# Tuning a helical minibinder against a spore coat protein U domain

The target, a spore coat protein U domain-containing protein from Alphaproteobacteria: MQLSKVAALALIASCPSLLSVSRAAAVSECSISGTLADWGENSTADIDLTSGGSCQLPIKIRGTVSGSDISQKPSHGKLKRLNLSTFEYKAKAKYKGSDTFAIKATGQGPTASGTSVITVHATIK

The starting binder, 67 residues long: QPYYTEEQLRRAEEALYRFQDEAFAAMFAGLASAAEFRRYNRIDEEMDRLIREMRRALRRQRRRAAQ

Backbone model:
């Protein structure tokens, strides 16, 4: 096996600076956590971001999204749909505290199909 | 306009579900780096978009065949 192929793989695997940066708390735009759900089940997600920051929020339900909309607008930021499966929340500049919003999505997956409401709780620092 | 079969759609759906079984588990367990998280989301969105396009095309094909 040629040394260049092995060295290239080793360099990729041993580049810890990218992993360190990417694992920092409040990664560049936001950090996202939540519970896995299926279509027909409601769920929650939690996001952490800074004042004036933005967070891209993909819908994480197995399968495909056939429709989506905002079902509860945020009070301290703006929420917009980028496409059927992805939303963007932008926290108001200089606001620190909490916010809540919700997305209603319809889709189909291998185990269920239907409508789900995802409630998002934001902590803005 | 692209032509698709029901079998092609079913295979694409199965490929998406297999991808999601691994990717979503990694992301929810906190095991994905930020770069991996973004990459998984891009792949998932691209496959979702393709499947929606296939479904639209198959509906048109069925409508044309019925007229």
């Amino acid at each position: 096996m040629q040394l260049s192929k092995v060295a290239a793989l080793a360099l990729i695997a041993s580049c810890p600076s990218l992993l360190s940066v990417s694992r920092a708390a409040a990664v560049s735009e936001c950090s996202i956590s939540g519970t896995l759900a299926d279509w027909g089940e409601n769920s929650t997600a939690d996001i952490d971001l800074t004042s004036g920051g933005s967070c891209q929020l993909p819908i994480k339900i197995r399968g495909t999204v056939s429709g989506s909309d905002i079902s509860q607008k945020p009070s301290h930021g703006k929420l917009k749909r980028l496409n059927l499966s992805t939303f963007e929340y932008k926290a108001k500049a200089k606001y620190k505290g909490s916010d809540t919003f919700a997305i209603k999505a319809t889709g189909q997956g291998p185990t269920a199909s239907g409508t789900s409401v995802i409630t998002v709780h934001a902590t803005i620092k | 306009q692209p032509y698709y079969t029901e079998e092609q759609l079913r295979r694409a759906e199965e490929a998406l579900y297999r991808f999601q079984d691994e990717a979503f588990a990694a992301m929810f367990a906190g095991l994905a780096s930020a770069a991996e998280f973004r990459r998984y989301n891009r792949i998932d969105e691209e496959m979702d978009r393709l499947i929606r396009e296939m479904r639209r095309a198959l509906r048109r094909q069925r409508r044309r065949a019925a007229q």

The site is a patch of strands and loops centred on target residues K60 to V65. Binder helix 1 lies against K60, R62 and G63, while helix 2 meets P58, T64, V65 and the region around N83.

Every structure and binding effect described here is computed, and none is measured. Each mutant carries swaps in the binder and is compared with the reference, the best design so far.

## 1. E13Q, M27P and E45D

On helix 1, E13 has no steady partner and M27 rests on target K60. On helix 2, E45 hydrogen-bonds to target N83. The mutant scores far below the starting design, with no reliable pose. Proline probably disrupts the helix, though the shorter aspartate could also fall short of N83.

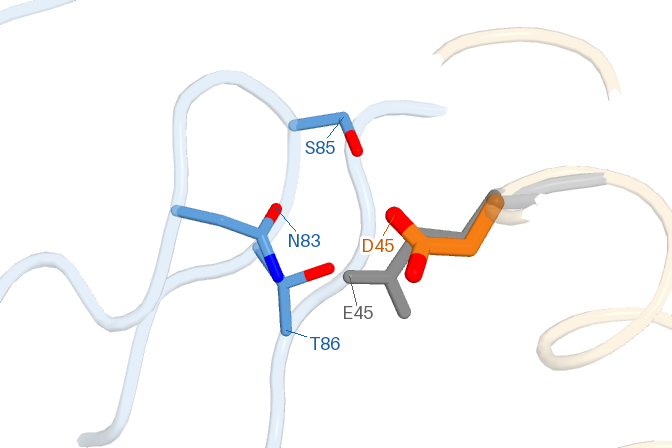
E45D on the reference pose near target N83, S85 and T86, with the old side chain gray, the new one orange and target residues blue. Each close-up shows one of several predicted models, with close polar atoms joined by dashes; the text follows the consensus of the predictions, so the two can differ.

## 2. L16Q and D21Q

Both sit on helix 1, where L16 covers target G63 and D21 forms a salt bridge with target R62. Predicted binding is much weaker, and the model cannot place the binder confidently. Glycine leaves its backbone exposed, so losing the nonpolar cover may matter, as may losing the charge.

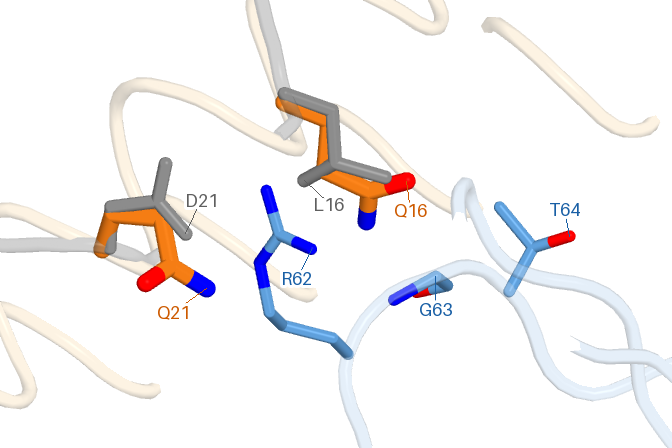
L16Q and D21Q on the reference pose, beside target R62, G63 and T64.

## 3. D21L, A34N and D48Q

D21 pairs with target R62. On helix 2, A34 grazes target V27, and D48 rests on target T64 while hydrogen-bonding to the V65 backbone. This mutant is predicted to bind far better, and all three swaps enter the reference.

Q48 keeps the aspartate's contacts and adds a hydrogen bond to the target G63 backbone. Glutamine is longer and can donate as well as accept hydrogen bonds, which plausibly helps, though the swaps share the credit. N34 only brushes target A25 and E29. L21 has no steady partner, so the salt bridge is dispensable here.

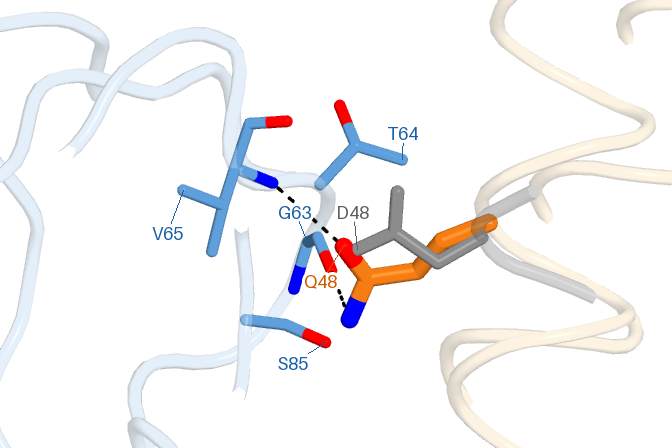
D48Q with target G63, T64, V65 and S85.

## 4. Y17->F

Y17, on helix 1, lies against target G63 and P110. Removing its hydroxyl is predicted to impair binding. F17 touches the same residues, but the binder shifts: M27 trades target K60 for P58, and F37 leaves P58. The contacts do not reveal why the hydroxyl matters.

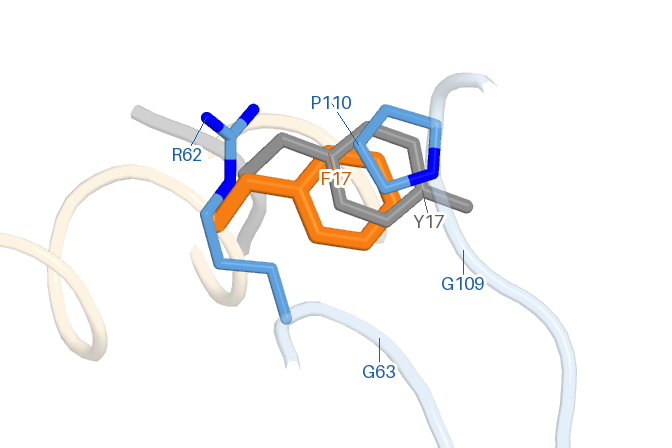
Y17F with target R62, G63, G109 and P110.

## 5. L16Y, E45D and I51M

L16 touches target G63, while E45 and I51 on helix 2 touch target N83 and T64. The combination scores far below the reference and yields no trustworthy pose. Tyrosine may crowd G63, but E45D also appears in mutant 1, so the blame is unclear.

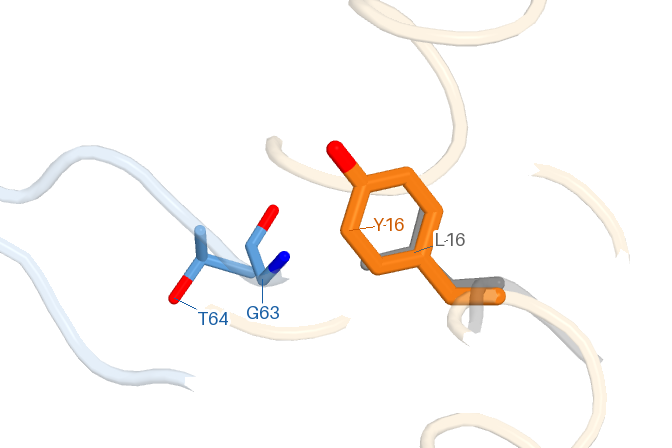
L16Y on the reference pose, near target G63 and T64.

## 6. Y17->R

Arginine replaces the ring that sits on target G63 and P110. Predicted binding is much weaker, without a dependable pose. The swap gives up a flat packing surface and may also suffer repulsion from nearby target R62.

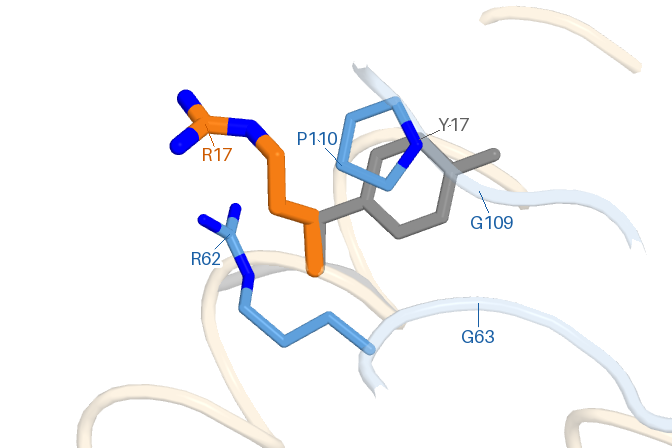
Y17R on the reference pose, with target R62, G63, G109 and P110.

## 7. F24L and R52M

F24 on helix 1 spans target K60, I61 and R62. R52 on helix 2 hydrogen-bonds to the target V65 backbone and leans on L84. The pair is predicted to bind worse. In a shifted pose, L24 touches target L36 and K60, and M52 touches S66. Methionine cannot replace arginine's backbone hydrogen bond, one likely cost.

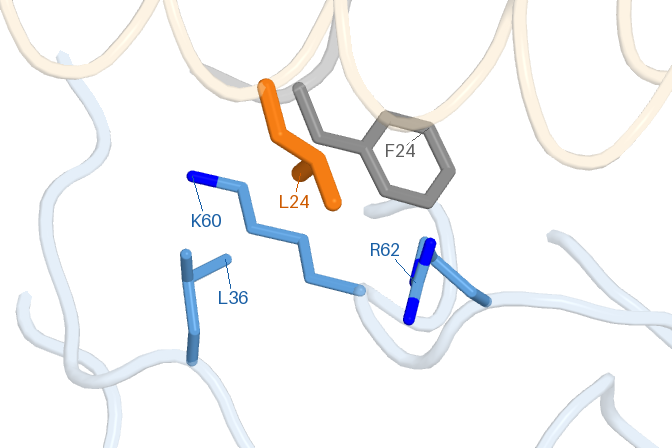
F24L with target L36, K60 and R62, the old binder laid onto the new pose.

## 8. N34A, F37Q and Q48N

All three lie on helix 2. N34 brushes target A25 and E29, F37 rests on P58, and Q48 bonds to the backbone of G63 and V65. This mutant scores below the reference.

The binder moves, with A34 against target E29 and Q37 just reaching I32. N48 holds target T64 and V65 but misses G63, as aspartate did. That suggests length matters at position 48, although the other swaps may contribute.

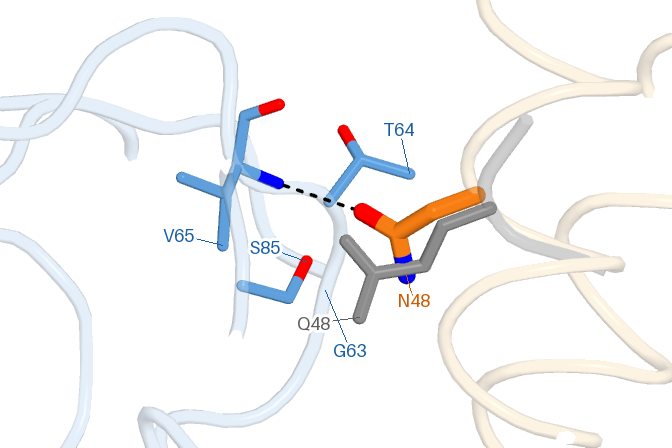
Q48N with target G63, T64, V65 and S85.

## 9. M27Q, N41G and R52Q

M27 touches target K60, N41 on helix 2 touches P58, and R52 holds V65 and L84. Together the swaps are predicted to impair binding. Q27 gains a hydrogen bond to target K60, but G41 loses steady contact and Q52 only skims T64 and V65. Those losses, and glycine's poor fit in helices, probably outweigh the gain.

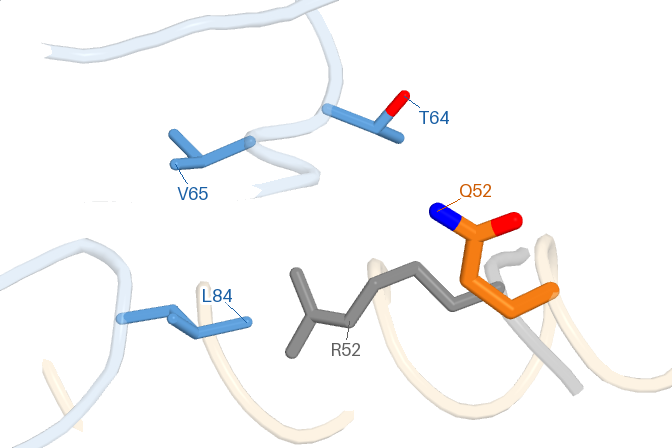
R52Q with target T64, V65 and L84.

## 10. Y17L, Q20D and R55E

Y17 covers target G63 and P110, and Q20 on helix 1 touches R62 and bonds to the G63 backbone. R55 on helix 2 hydrogen-bonds to target T64 and Q108. The mutant is predicted to bind far worse, and its placement is uncertain. Both acids lack the hydrogen-bond donors they replace, and the ring is gone too, so any swap could be responsible.

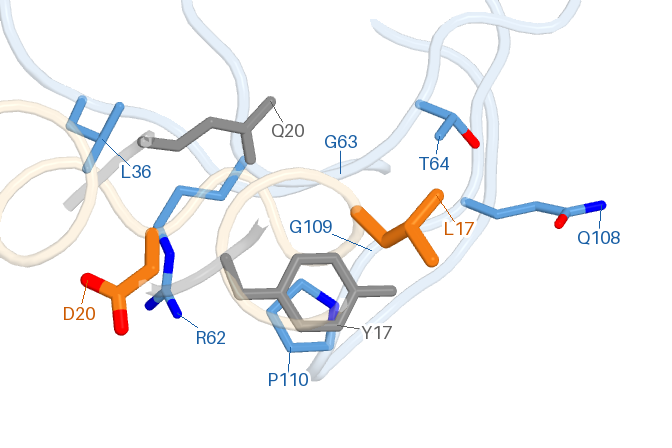
Y17L and Q20D on the reference pose, with target R62, G63, T64 and P110 among their neighbours.

## 11. L16A and R52Q

L16 covers target G63, and R52 bonds to the target V65 backbone. Predicted binding is far weaker, with no convincing pose. Mutant 9 keeps a pose despite R52Q, which points tentatively to L16A. Alanine may be too small to cover the glycine.

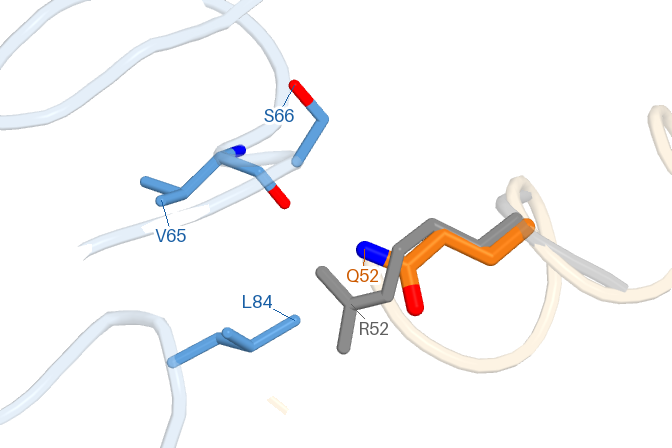
R52Q on the reference pose, near target V65, S66 and L84.

## 12. E22->R

E22 sits on helix 1 without a steady target partner. Reversing its charge is predicted to improve binding, and R22 joins the reference.

The arginine touches target L19, outside the main patch, and the binder shifts. F24 and M27 move onto target P58, leaving R62 and K60 respectively, while F28 reaches I32 and F37 leaves P58. The gain could come from this repositioning, the new contact or the altered charge.

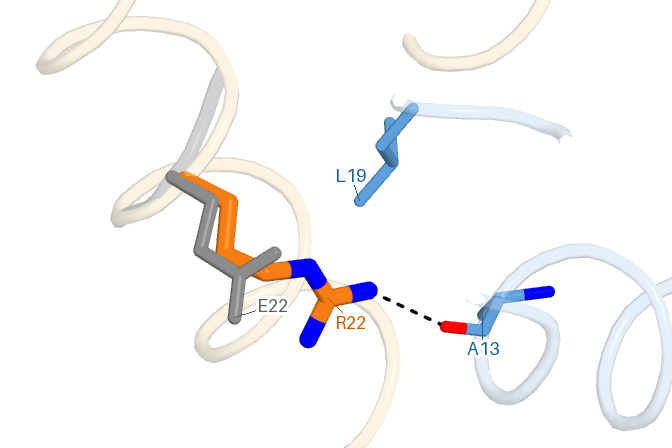
E22R with target A13 and L19, the old binder laid onto the new pose.

## 13. P2Y and E45M

P2, in the binder's opening loop, grazes target Q2. E45 touches target N83 and hydrogen-bonds to S85. The result scores far below the reference. Y2 finds no steady partner, M45 keeps N83 but loses the S85 bond, and the contact changes from mutant 12's shift reverse. Position 45 may need a long polar side chain, though it never changes alone.

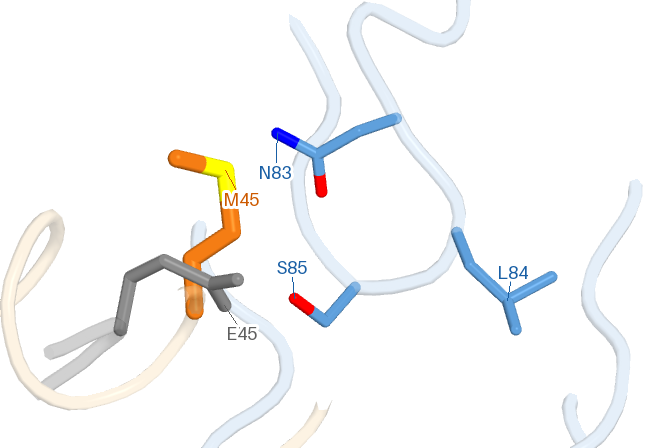
E45M with target N83, L84 and S85.

## 14. F24D and F37Q

F24 lies against target L36, P58, K60 and I61, and F37 against I32. Replacing both rings, the mutant is predicted to bind better and becomes the reference.

D24 keeps target L36 and forms a salt bridge with K60, which neither phenylalanine nor leucine can do. Q37 only brushes target C30 and I32. As the pose adjusts, R55 gains a hydrogen bond to target Q108, while M27 and F28 leave P58 and I32. The charge pair is the likeliest benefit, but it is not tested alone.

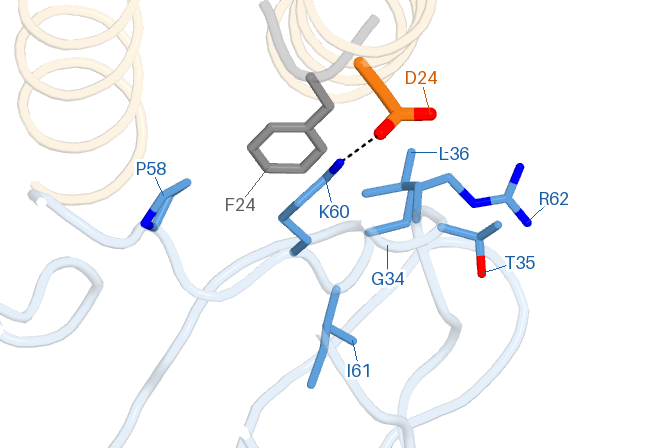
F24D with target L36, P58, K60, I61 and R62 among its neighbours.

## 15. Q20W and R38V

Q20 hydrogen-bonds to the target G63 backbone, and R38 on helix 2 rests on target Q56. These swaps are predicted to impair binding severely, leaving no credible pose. Tryptophan may be too bulky for the glutamine's place, and valine is both short and unfavourable in helices.

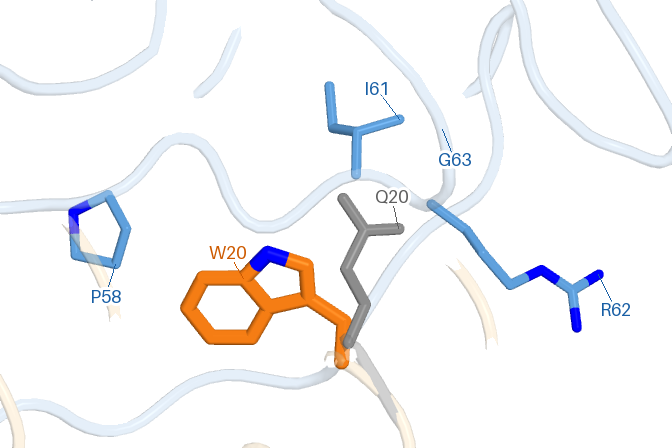
Q20W on the reference pose, with target P58, I61, R62 and G63.

## 16. Y17D and N41L

Y17 covers target G63 and P110, while N41 hydrogen-bonds to Q56 and touches P58. Predicted binding is about the same, so the reference stays.

In a shifted pose, D17 forms a salt bridge with target R62, and L41 nestles against Q56, P58 and T86. These gains may offset the lost ring and hydrogen bond. An acid pairing with R62 also fits the idea that arginine at position 17 is repelled.

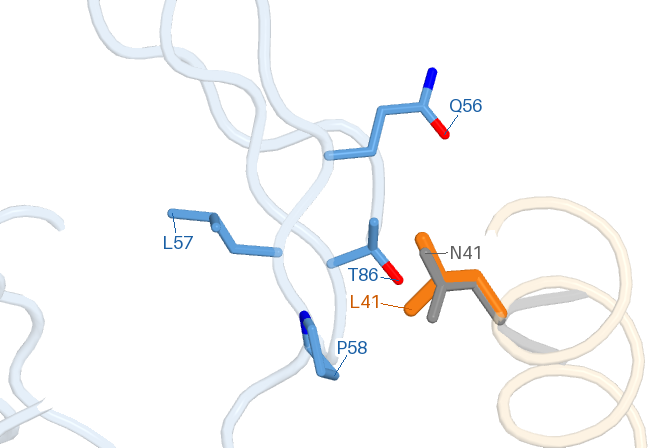
N41L with target Q56, L57, P58 and T86, the old binder laid onto the new pose.

## The final design and what the target wants

The best design is mutant 14, carrying D21L, E22R, F24D, A34N, F37Q and D48Q: QPYYTEEQLRRAEEALYRFQLRADAAMFAGLASNAEQRRYNRIDEEMQRLIREMRRALRRQRRRAAQ

It scores far above the start, with a confidently modelled interface. L21 now touches target L36, and N34 hydrogen-bonds to target S28 and the backbone of E29 and C30.

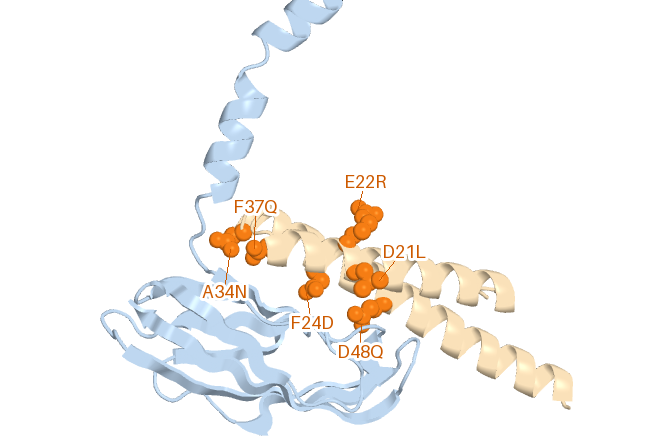
The final complex, with the target pale blue, the binder pale orange and side chains that differ from the start as orange spheres.

The predictions favor a binder that grips the target's G63 to V65 stretch. Long polar side chains, Q20, Q48 and R52, bond to its backbone, R55 bonds to T64 and Q108, and L16 and I51 supply nonpolar cover. Tyrosine at binder position 17 beats phenylalanine and arginine, while aspartate breaks even when paired with L41.

Around that core, they favor an acid at binder position 24 facing target K60, arginine at 22, and polar N34 and E45 reaching the target's loops. Position 41 appears to accept asparagine or leucine against target P58.

They disfavor proline or glycine in the helices, a positive charge at 17, shorter side chains at 48 and 52, and replacing L16, Q20 or E45. Most of this evidence comes from combined swaps, so only the preferences for Y17 and R22 rest on single changes.